# Reading an antibody interface with FAS-associated factor 1

The target was a segment of human FAS-associated factor 1, and the binder an antibody Fv. All structures and outcomes here are a model's predictions, plausible but untested.

Target sequence: MSENAEPVSKLRIRTPSGEFLERRFLASNKLQIVFDFVASKGFPWDEYKLLSTFPRRDVTQLDPNKSLLEVKLFPQETLFLEAKE

Starting design: VH: QVQLQQSGPGLVKPSQTLSLTCGISGDTSDILTTWWNWLRQSPSRGLEWLGRTYFKVPGYNDYAVSMKSRITINPDTSRNQFSLQLNSVTPEDTAVYYCARDRTGDDPFFEYFMDVWGRGTLVTVSS VL: QSVLTQPPSASGTPGQRVTISCSGSSSNIGLNPVNWYQQVPGKPPKLLIYYNDKRPSGVSDRFSGSKSGTSASLAISGLQSEDEADYYCEAPDSNDEYAVFGGGTKLTVL

Predicted structure:
């Protein structure tokens, strides 16, 4: 990949069944794109939390119009899907 | 295969700025693809992580909460080095300072651990 | 005081098995993998165990790590005089820093 390539965020998302969803996004993409991705796999954000481990947080509560870079989902991150109560 | 060479003054007066540089040599193929850390160690505080930088996105840094008002880490890709500046030092900043490379394992590949460390630089803050 | 608690010292005789504990909480060890570092006096820390129980190339299989709940343990079997060093556990803490170290354990080989 060239030195001028736009930065890429590599996300690995563990489902409640223990399977992993993996996808690359541009670090400049809006956070909403991740919510759309997991929803397309059966995990809509109104029914599921999407948790990081450090800092520990539910990223579905962050501003979806911020970039992955701005919300610290770069260069790589493992996230966990957990059903809401 | 990666080697880290630290440089900078060993004596700094109170209220001044501590400045150190860590040079990266040997196999530099991963300089843009991982995190590069500064840490310190003193008898009273033990090992403390100070912050880290990611060369591919200058300014994309993480700093320890206790240090973030005084610390700056700057990558310099053209020289394969990164610096530490710590402002307004006191004698409590006396420590051995280390730079270190993060690495990720094959599985899970999203875990970081510090696999290469510099030799350390004793910095004494004293009048 | 670190949020990761280690005994300040441990000791054993050559050939013994010694364990070093690291006690944390749900915000660090409970959520995150644990790394261990060995520090021989006068030298920088050296990675000994990563991701709870994995050894980097060149580290003896006499060293092993484990994690249970909010605690981690480093075990050293067949203790040797060159194992005399300081040992540190490390993990991220969601309420603290990306890398938090335990206070360290000084291992003495009698």
């Amino acid at each position: 990949m060239s030195e001028n390539a736009e930065p890429v965020s590599k996300l690995r998302i563990r489902t409640p069944s223990g399977e992993f969803l993996e996808r690359r996004f541009l670090a400049s993409n809006k956070l909403q794109i991740v919510f759309d991705f997991v929803a397309s796999k059966g995990f809509p954000w109104d029914e599921y939390k999407l948790l990081s481990t450090f800092p520990r947080r539910d990223v579905t509560q962050l501003d979806p119009n911020k970039s992955l870079l701005e919300v610290k989902l770069f260069p790589q991150e493992t996230l966990f899907l957990e059903a809401k109560e | 295969q990666v080697q880290l060479q630290q440089s900078g003054p060993g004596l700094v007066k109170p209220s001044q700025t501590l400045s150190l540089t860590c040079g990266i040599s040997g196999d530099t193929s991963d300089i843009l693809t991982t995190w590069w850390n500064w840490l310190r160690q003193s008898p009273s505080r033990g090992l403390e992580w100070l912050g880290r930088t990611y060369f591919k996105v200058p300014g994309y840094n993480d700093y320890a909460v206790s240090m973030k008002s005084r610390i700056t880490i700057n990558p310099d890709t053209s020289r394969n080095q990164f610096s530490l500046q710590l402002n307004s030092v006191t004698p409590e900043d006396t420590a051995v300072y280390y730079c270190a490379r993060d690495r990720t394992g094959d599985d899970p590949f999203f875990e970081y651990f510090m696999d290469v460390w510099g030799r350390g630089t004793l910095v004494t803050v004293s009048s | 005081q670190s949020v990761l608690t280690q005994p300040p010292s441990a000791s054993g005789t050559p050939g013994q098995r010694v364990t070093i504990s690291c006690s944390g909480s749900s915000s660090n060890i409970g959520l995150n993998p644990v790394n261990w570092y060995q520090q021989v006096p006068g030298k920088p820390p050296k990675l000994l165990i990563y991701y709870n129980d994995k050894r980097p190339s060149g580290v003896s299989d006499r060293f092993s790590g484990s994690k249970s709940g909010t605690s981690a343990s480093l075990a050293i079997s067949g203790l040797q005089s060159e194992d005399e060093a300081d040992y540190y556990c490390e993990a991220p803490d969601s309420n603290d820093e990306y890398a938090v170290f335990g206070g360290g354990t000084k291992l003495t080989v009698l």

Numbering runs sequentially along each chain. H: and L: mark the antibody's heavy and light chains, and target residues have no prefix.

At the start, H:W35 of CDR-H1 lay against P75, while CDR-H2 gathered around the same target loop. H:Y54 packed on F74 and P75, and H:V57 on L69 and F74. H:Y60 touched L69, K72 and F74 and hydrogen-bonded to the F74 backbone. K72 also bonded to the backbone of H:N61 and formed a salt bridge with framework residue H:D62.

CDR-H3 faced the target's strands: H:D107 paired with R12, H:F109 and H:F110 leaned on that arginine, and H:Y112 met Q76. From the light chain, L:L31 and L:S94 contacted R56, and L:Y98 contacted F54.

## 1. H:Y60→Q

H:Y60→Q gave a far poorer predicted binder than the starting design. The model could not place the mutant with confidence. Glutamine can form hydrogen bonds, but it probably lacked the reach and broad ring with which tyrosine spanned L69, K72 and F74.

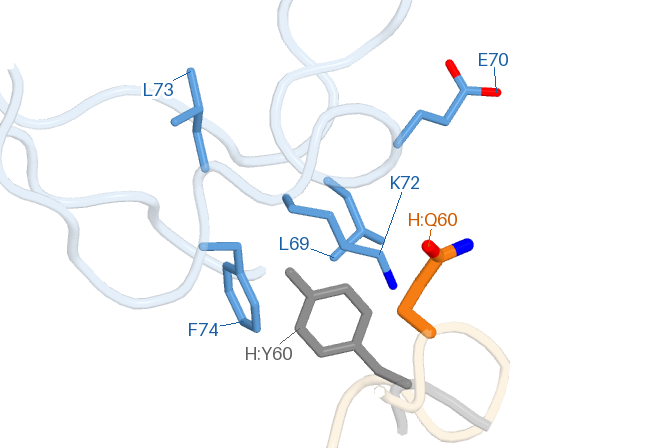
H:Y60→Q near L69, K72 and F74, with the old side chain gray, the new one orange and target residues blue. Dashes in these pictures mark polar contacts in a single prediction; the text follows the consensus of the predictions, so the two can differ.

## 2. H:Y54→G

With H:Y54→G, the design became a much poorer predicted binder. No reliable pose emerged. Glycine removed the ring that had covered F74 and P75, and may also have loosened CDR-H2.

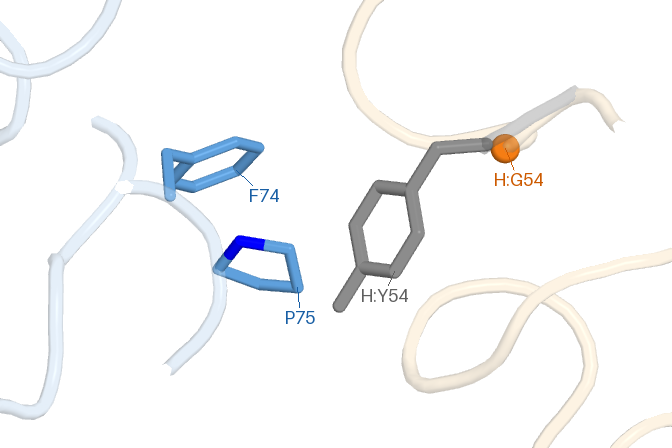
H:Y54→G beside F74 and P75, with the mutant laid onto the earlier pose.

## 3. H:Y60→D

The H:Y60→D mutant was a far poorer predicted binder. Its placement was uncertain. A negative charge near K72 might look attractive, but short, polar aspartate was probably no substitute for a ring against L69 and F74.

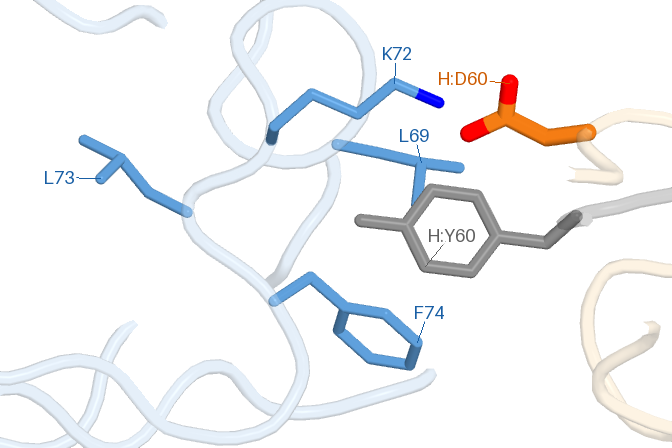
H:Y60→D with L69, K72, L73 and F74.

## 4. H:D107→N

H:D107→N left predicted binding about the same. The neutral amide only grazed R12, so the salt bridge disappeared, as did the packing of H:F109 on R12. The ion pair apparently contributed little, as is common where water competes for the charges.

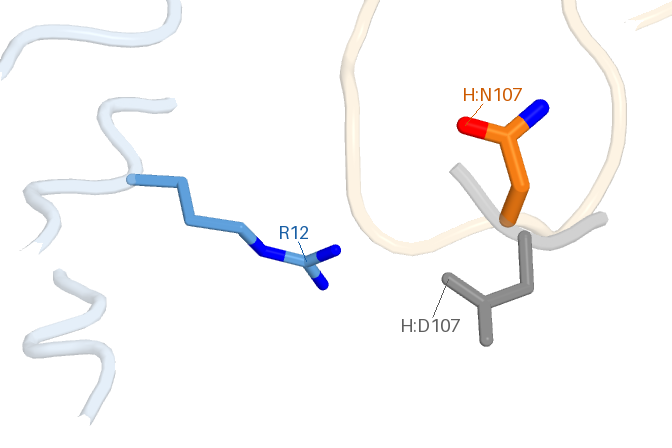
H:D107→N next to R12.

## 5. H:D107's design with L:S94→T

L:S94→T produced a comparable predicted binder. In CDR-L3, threonine rested against R56 just as serine had, and its extra methyl group brought no evident advantage.

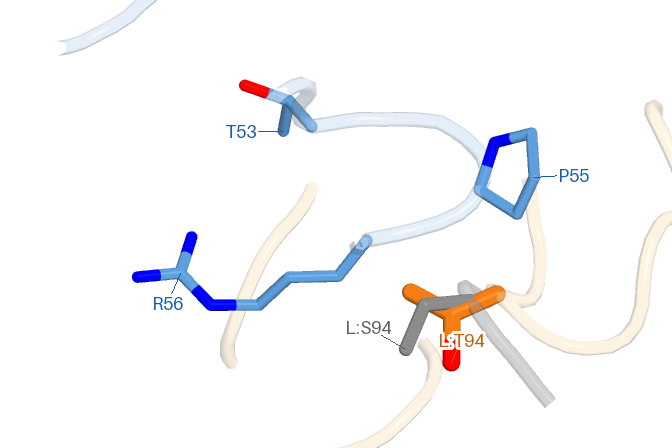
L:S94→T near T53, P55 and R56.

## 6. H:W35→M

A far poorer predicted binder came from H:W35→M. The model settled on no convincing arrangement. Tryptophan had offered P75 a flat aromatic face, a favorable partner for proline, which flexible methionine probably could not imitate despite being hydrophobic.

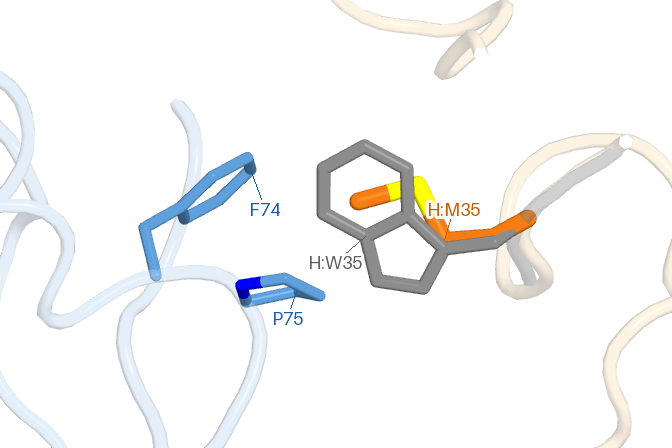
H:W35→M beside F74 and P75, with the mutant superimposed on the earlier pose.

## 7. H:Y112→K

After H:Y112→K, predicted binding was essentially unchanged. Lysine scarcely reached Q76, but H:F109 picked up Q76 and E77, and H:F110 found F20. These new CDR-H3 contacts may have offset the lost tyrosine packing.

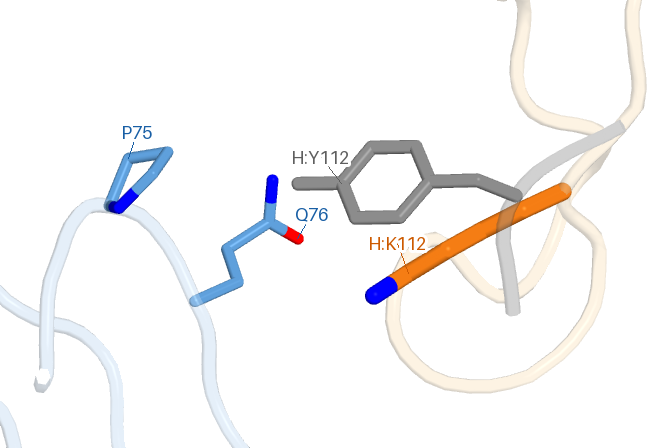
H:Y112→K with P75 and Q76.

## 8. H:F109→I

H:F109→I made a better predicted binder and became the best design so far. Phenylalanine had packed on R12, whereas isoleucine only brushed R12 and Q76. The gains lay with its neighbors: the H:P108 backbone hydrogen-bonded to R12, H:F110 packed on L11, and H:E111 bonded to T78. The smaller, branched side chain may have let CDR-H3 settle more comfortably against the strands.

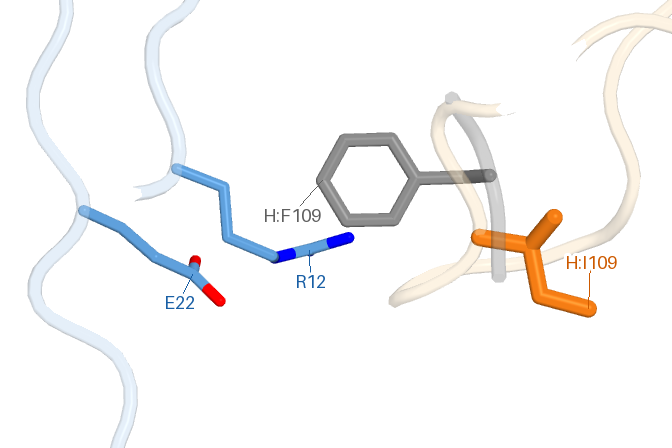
H:F109→I near R12 and E22.

## 9. H:F109→I design with L:P33→L

Adding L:P33→L yielded a poorer predicted binder than the best design so far. Neither residue at this CDR-L1 position touched the target consistently, yet CDR-H3 shifted. H:F110 lost L11 and a backbone hydrogen bond to Q76, and H:E111 lost T78. Meanwhile H:P108 gained packing on R12 and F20, and H:F110 on E77. Proline's rigidity may have supported the neighboring loops indirectly.

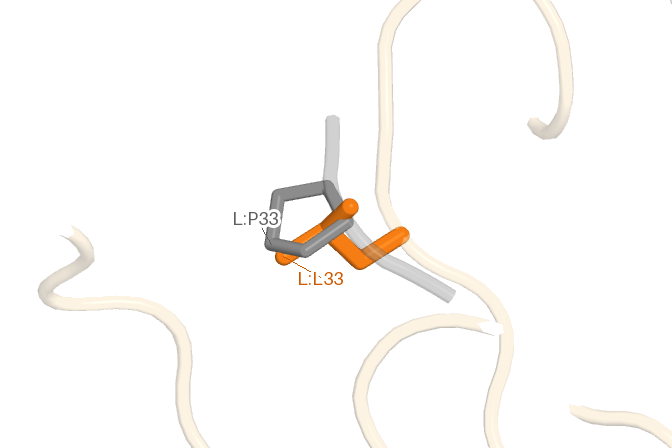
The site of L:P33→L, with no target residue near enough to draw.

## 10. H:Y60→F

H:Y60→F resulted in a much poorer predicted binder. No dependable pose was found, although only a hydroxyl had been removed. That group presumably made the hydrogen bond to the F74 backbone. Together with the glutamine and aspartate mutants, this suggested that the site needed both a ring and a precisely placed donor.

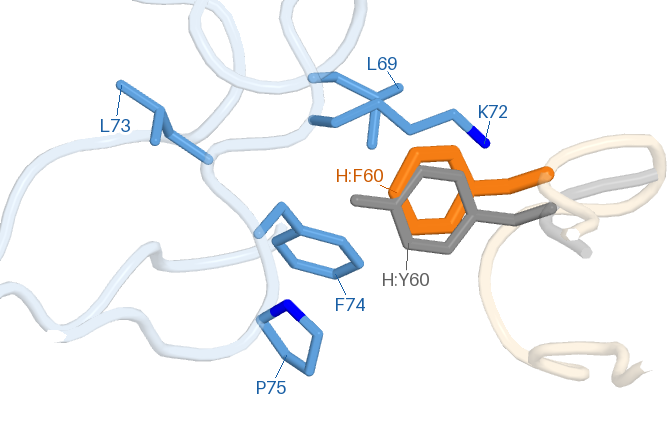
H:Y60→F among L69, K72, L73, F74 and P75.

## 11. H:I31→V

The H:I31→V mutant was neither a better nor a poorer predicted binder. This CDR-H1 position had no lasting target contact before or after, so trimming one carbon had little to disturb.

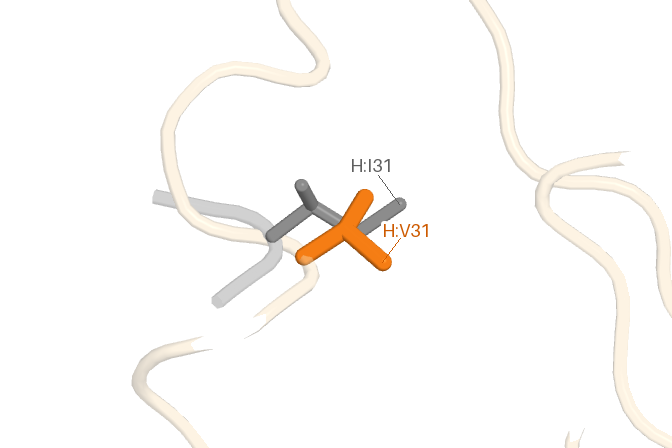
The site of H:I31→V, too far from the target for any of its residues to appear.

## 12. L:L31→G

L:L31→G gave a similar predicted binder. By now the leucine only skimmed R56 and F80, and glycine made no stable contact. CDR-H3 gave up the contacts of H:F110 with L11 and Q76 and of H:E111 with T78. In exchange, the H:D107 backbone bonded to R12, H:P108 packed on F20, and H:I109 on T78, apparently an even trade.

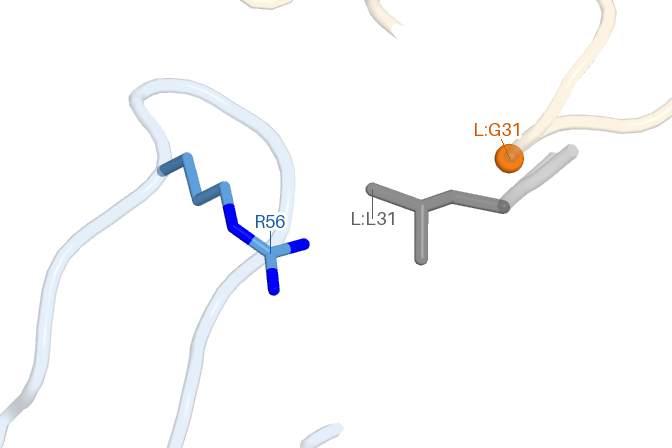
L:L31→G beside R56.

## 13. H:D107→G

H:D107→G was a far better predicted binder and took over as the best design so far, keeping H:F109→I. The aspartate had no longer held any steady target contact, whereas glycine hydrogen-bonded to R12 through its backbone. H:T104 gained a bond to Q76, and both H:P108 and H:I109 packed on F20. H:F110 released L11 and its backbone bond to Q76, and H:E111 released T78.

Mutant 12 had rearranged similarly without benefit, so these contacts were not the whole explanation. Glycine may have allowed an unstrained turn that was harder for aspartate or asparagine, though asparagine was tried only before H:F109→I.

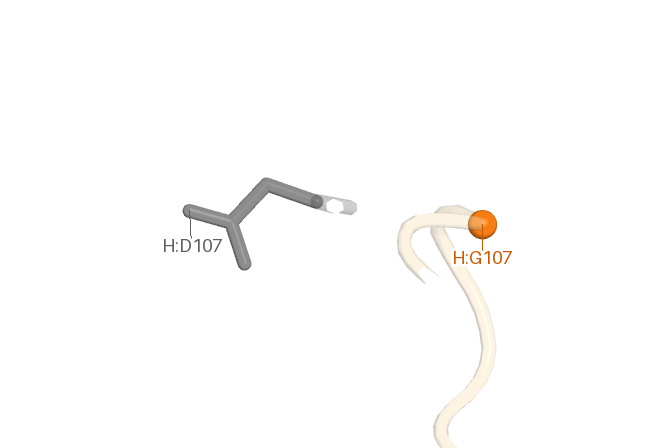
H:D107→G, with the old binder laid onto the new pose and no target residue close enough to show.

## 14. H:K56→F

Introducing H:K56→F made a far poorer predicted binder than the best design so far. This CDR-H2 lysine had only grazed A5, and phenylalanine packed on P7. H:F110 regained L11, but H:V57 lost F74, H:G107 lost its bond to R12, and H:P108 left F20. The rigid ring may have pushed the antibody out of position.

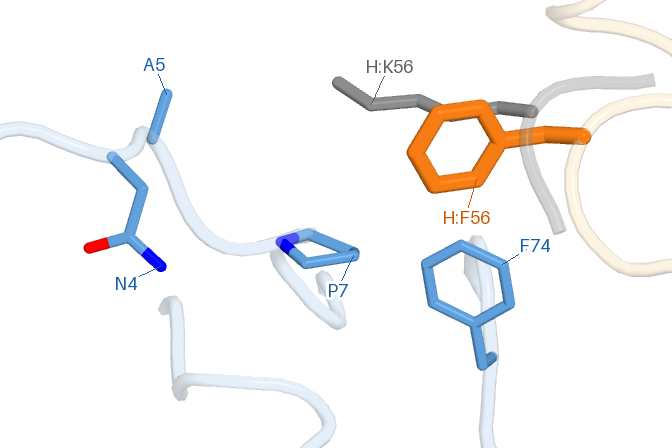
H:K56→F near N4, A5, P7 and F74.

## 15. H:I109→Y

With H:I109→Y, the mutant was a much poorer predicted binder. Tyrosine touched F20, T78 and F80 as isoleucine had, but the H:T104 bond to Q76 and the H:F110 packing on T78 disappeared. As with the original phenylalanine, a ring here seemed to hinder the rest of the loop.

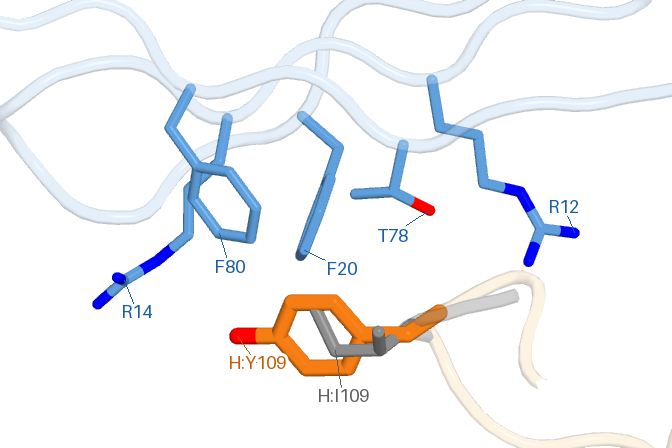
H:I109→Y with R12, R14, F20, T78 and F80.

## 16. L:D96→N

L:D96→N made no appreciable difference to predicted binding. The CDR-L3 aspartate had been in marginal contact with F54, and asparagine had no regular partner. The charge seemed unimportant at this edge of the interface.

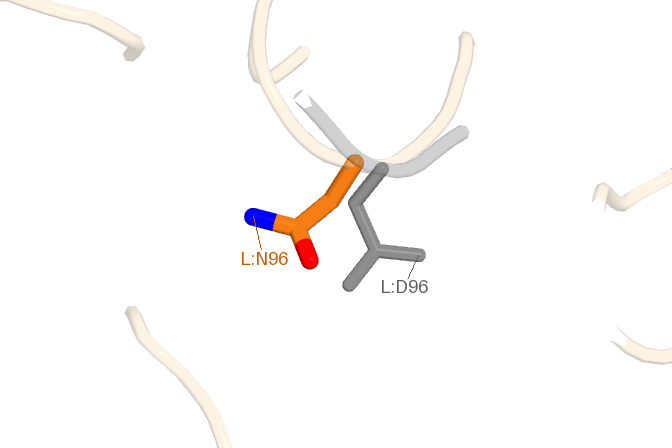
The site of L:D96→N, with no target residue within drawing range.

## 17. H:K56→L

H:K56→L gave a predicted binder on a par with the best design so far. Leucine exchanged a faint touch on A5 for packing on P7, without the losses seen with phenylalanine. The smaller side chain apparently fitted, but reaching P7 earned nothing by itself.

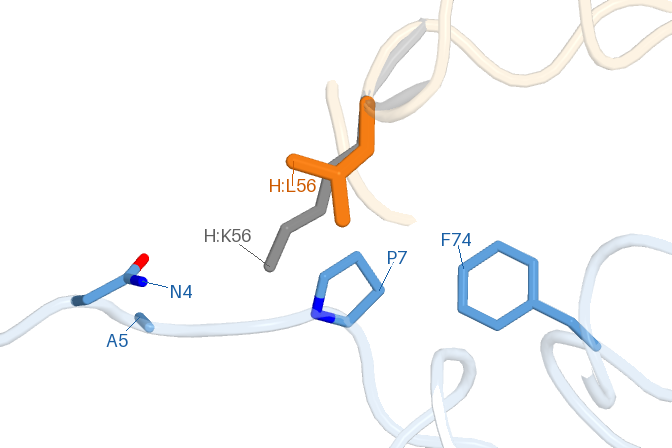
H:K56→L near N4, A5, P7 and F74.

## What the target wants from a binder

The best design overall was mutant 13, H:D107→G/H:F109→I. It was a far better predicted binder than the start, with a moderately confident modelled interface.

Final design: VH: QVQLQQSGPGLVKPSQTLSLTCGISGDTSDILTTWWNWLRQSPSRGLEWLGRTYFKVPGYNDYAVSMKSRITINPDTSRNQFSLQLNSVTPEDTAVYYCARDRTGDGPIFEYFMDVWGRGTLVTVSS VL: QSVLTQPPSASGTPGQRVTISCSGSSSNIGLNPVNWYQQVPGKPPKLLIYYNDKRPSGVSDRFSGSKSGTSASLAISGLQSEDEADYYCEAPDSNDEYAVFGGGTKLTVL

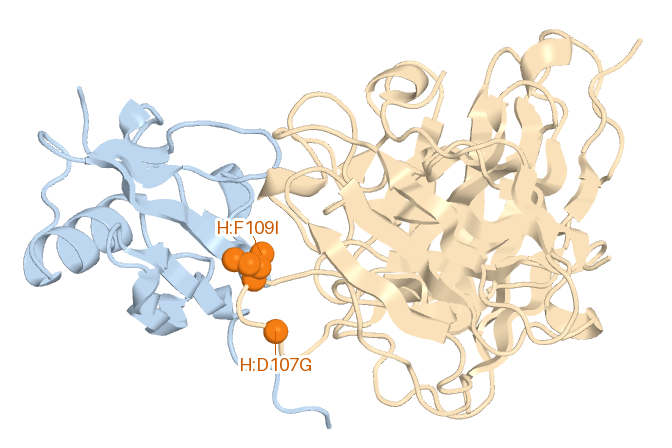
The final complex, with the target pale blue, the binder pale orange and the changed side chains as orange spheres.

The predictions favored an aromatic grip on F74 and P75: tryptophan at H:35, tyrosine at H:54, and tyrosine at H:60, complete with its hydroxyl. H:V57, H:N61 and H:D62 supported this patch at L69, F74 and K72, although they were never mutated.

Against the strands, they favored a CDR-H3 with glycine at H:107 and compact, hydrophobic isoleucine at H:109. In that arrangement, R12 bonded to the backbones of H:G107 and H:P108, and H:I109 lay on F20, T78 and F80. H:F110 spread across K10, R12 and Q76 to T78, while H:T104 and H:Y112 hydrogen-bonded to Q76. A salt bridge to R12 was dispensable.

The light-chain edge near F54 and R56 tolerated the mutations tried at L:31, L:94 and L:96. The predictions argued against trimming the aromatic anchors, placing bulky aromatic side chains at H:56 or H:109, or replacing L:P33 with leucine.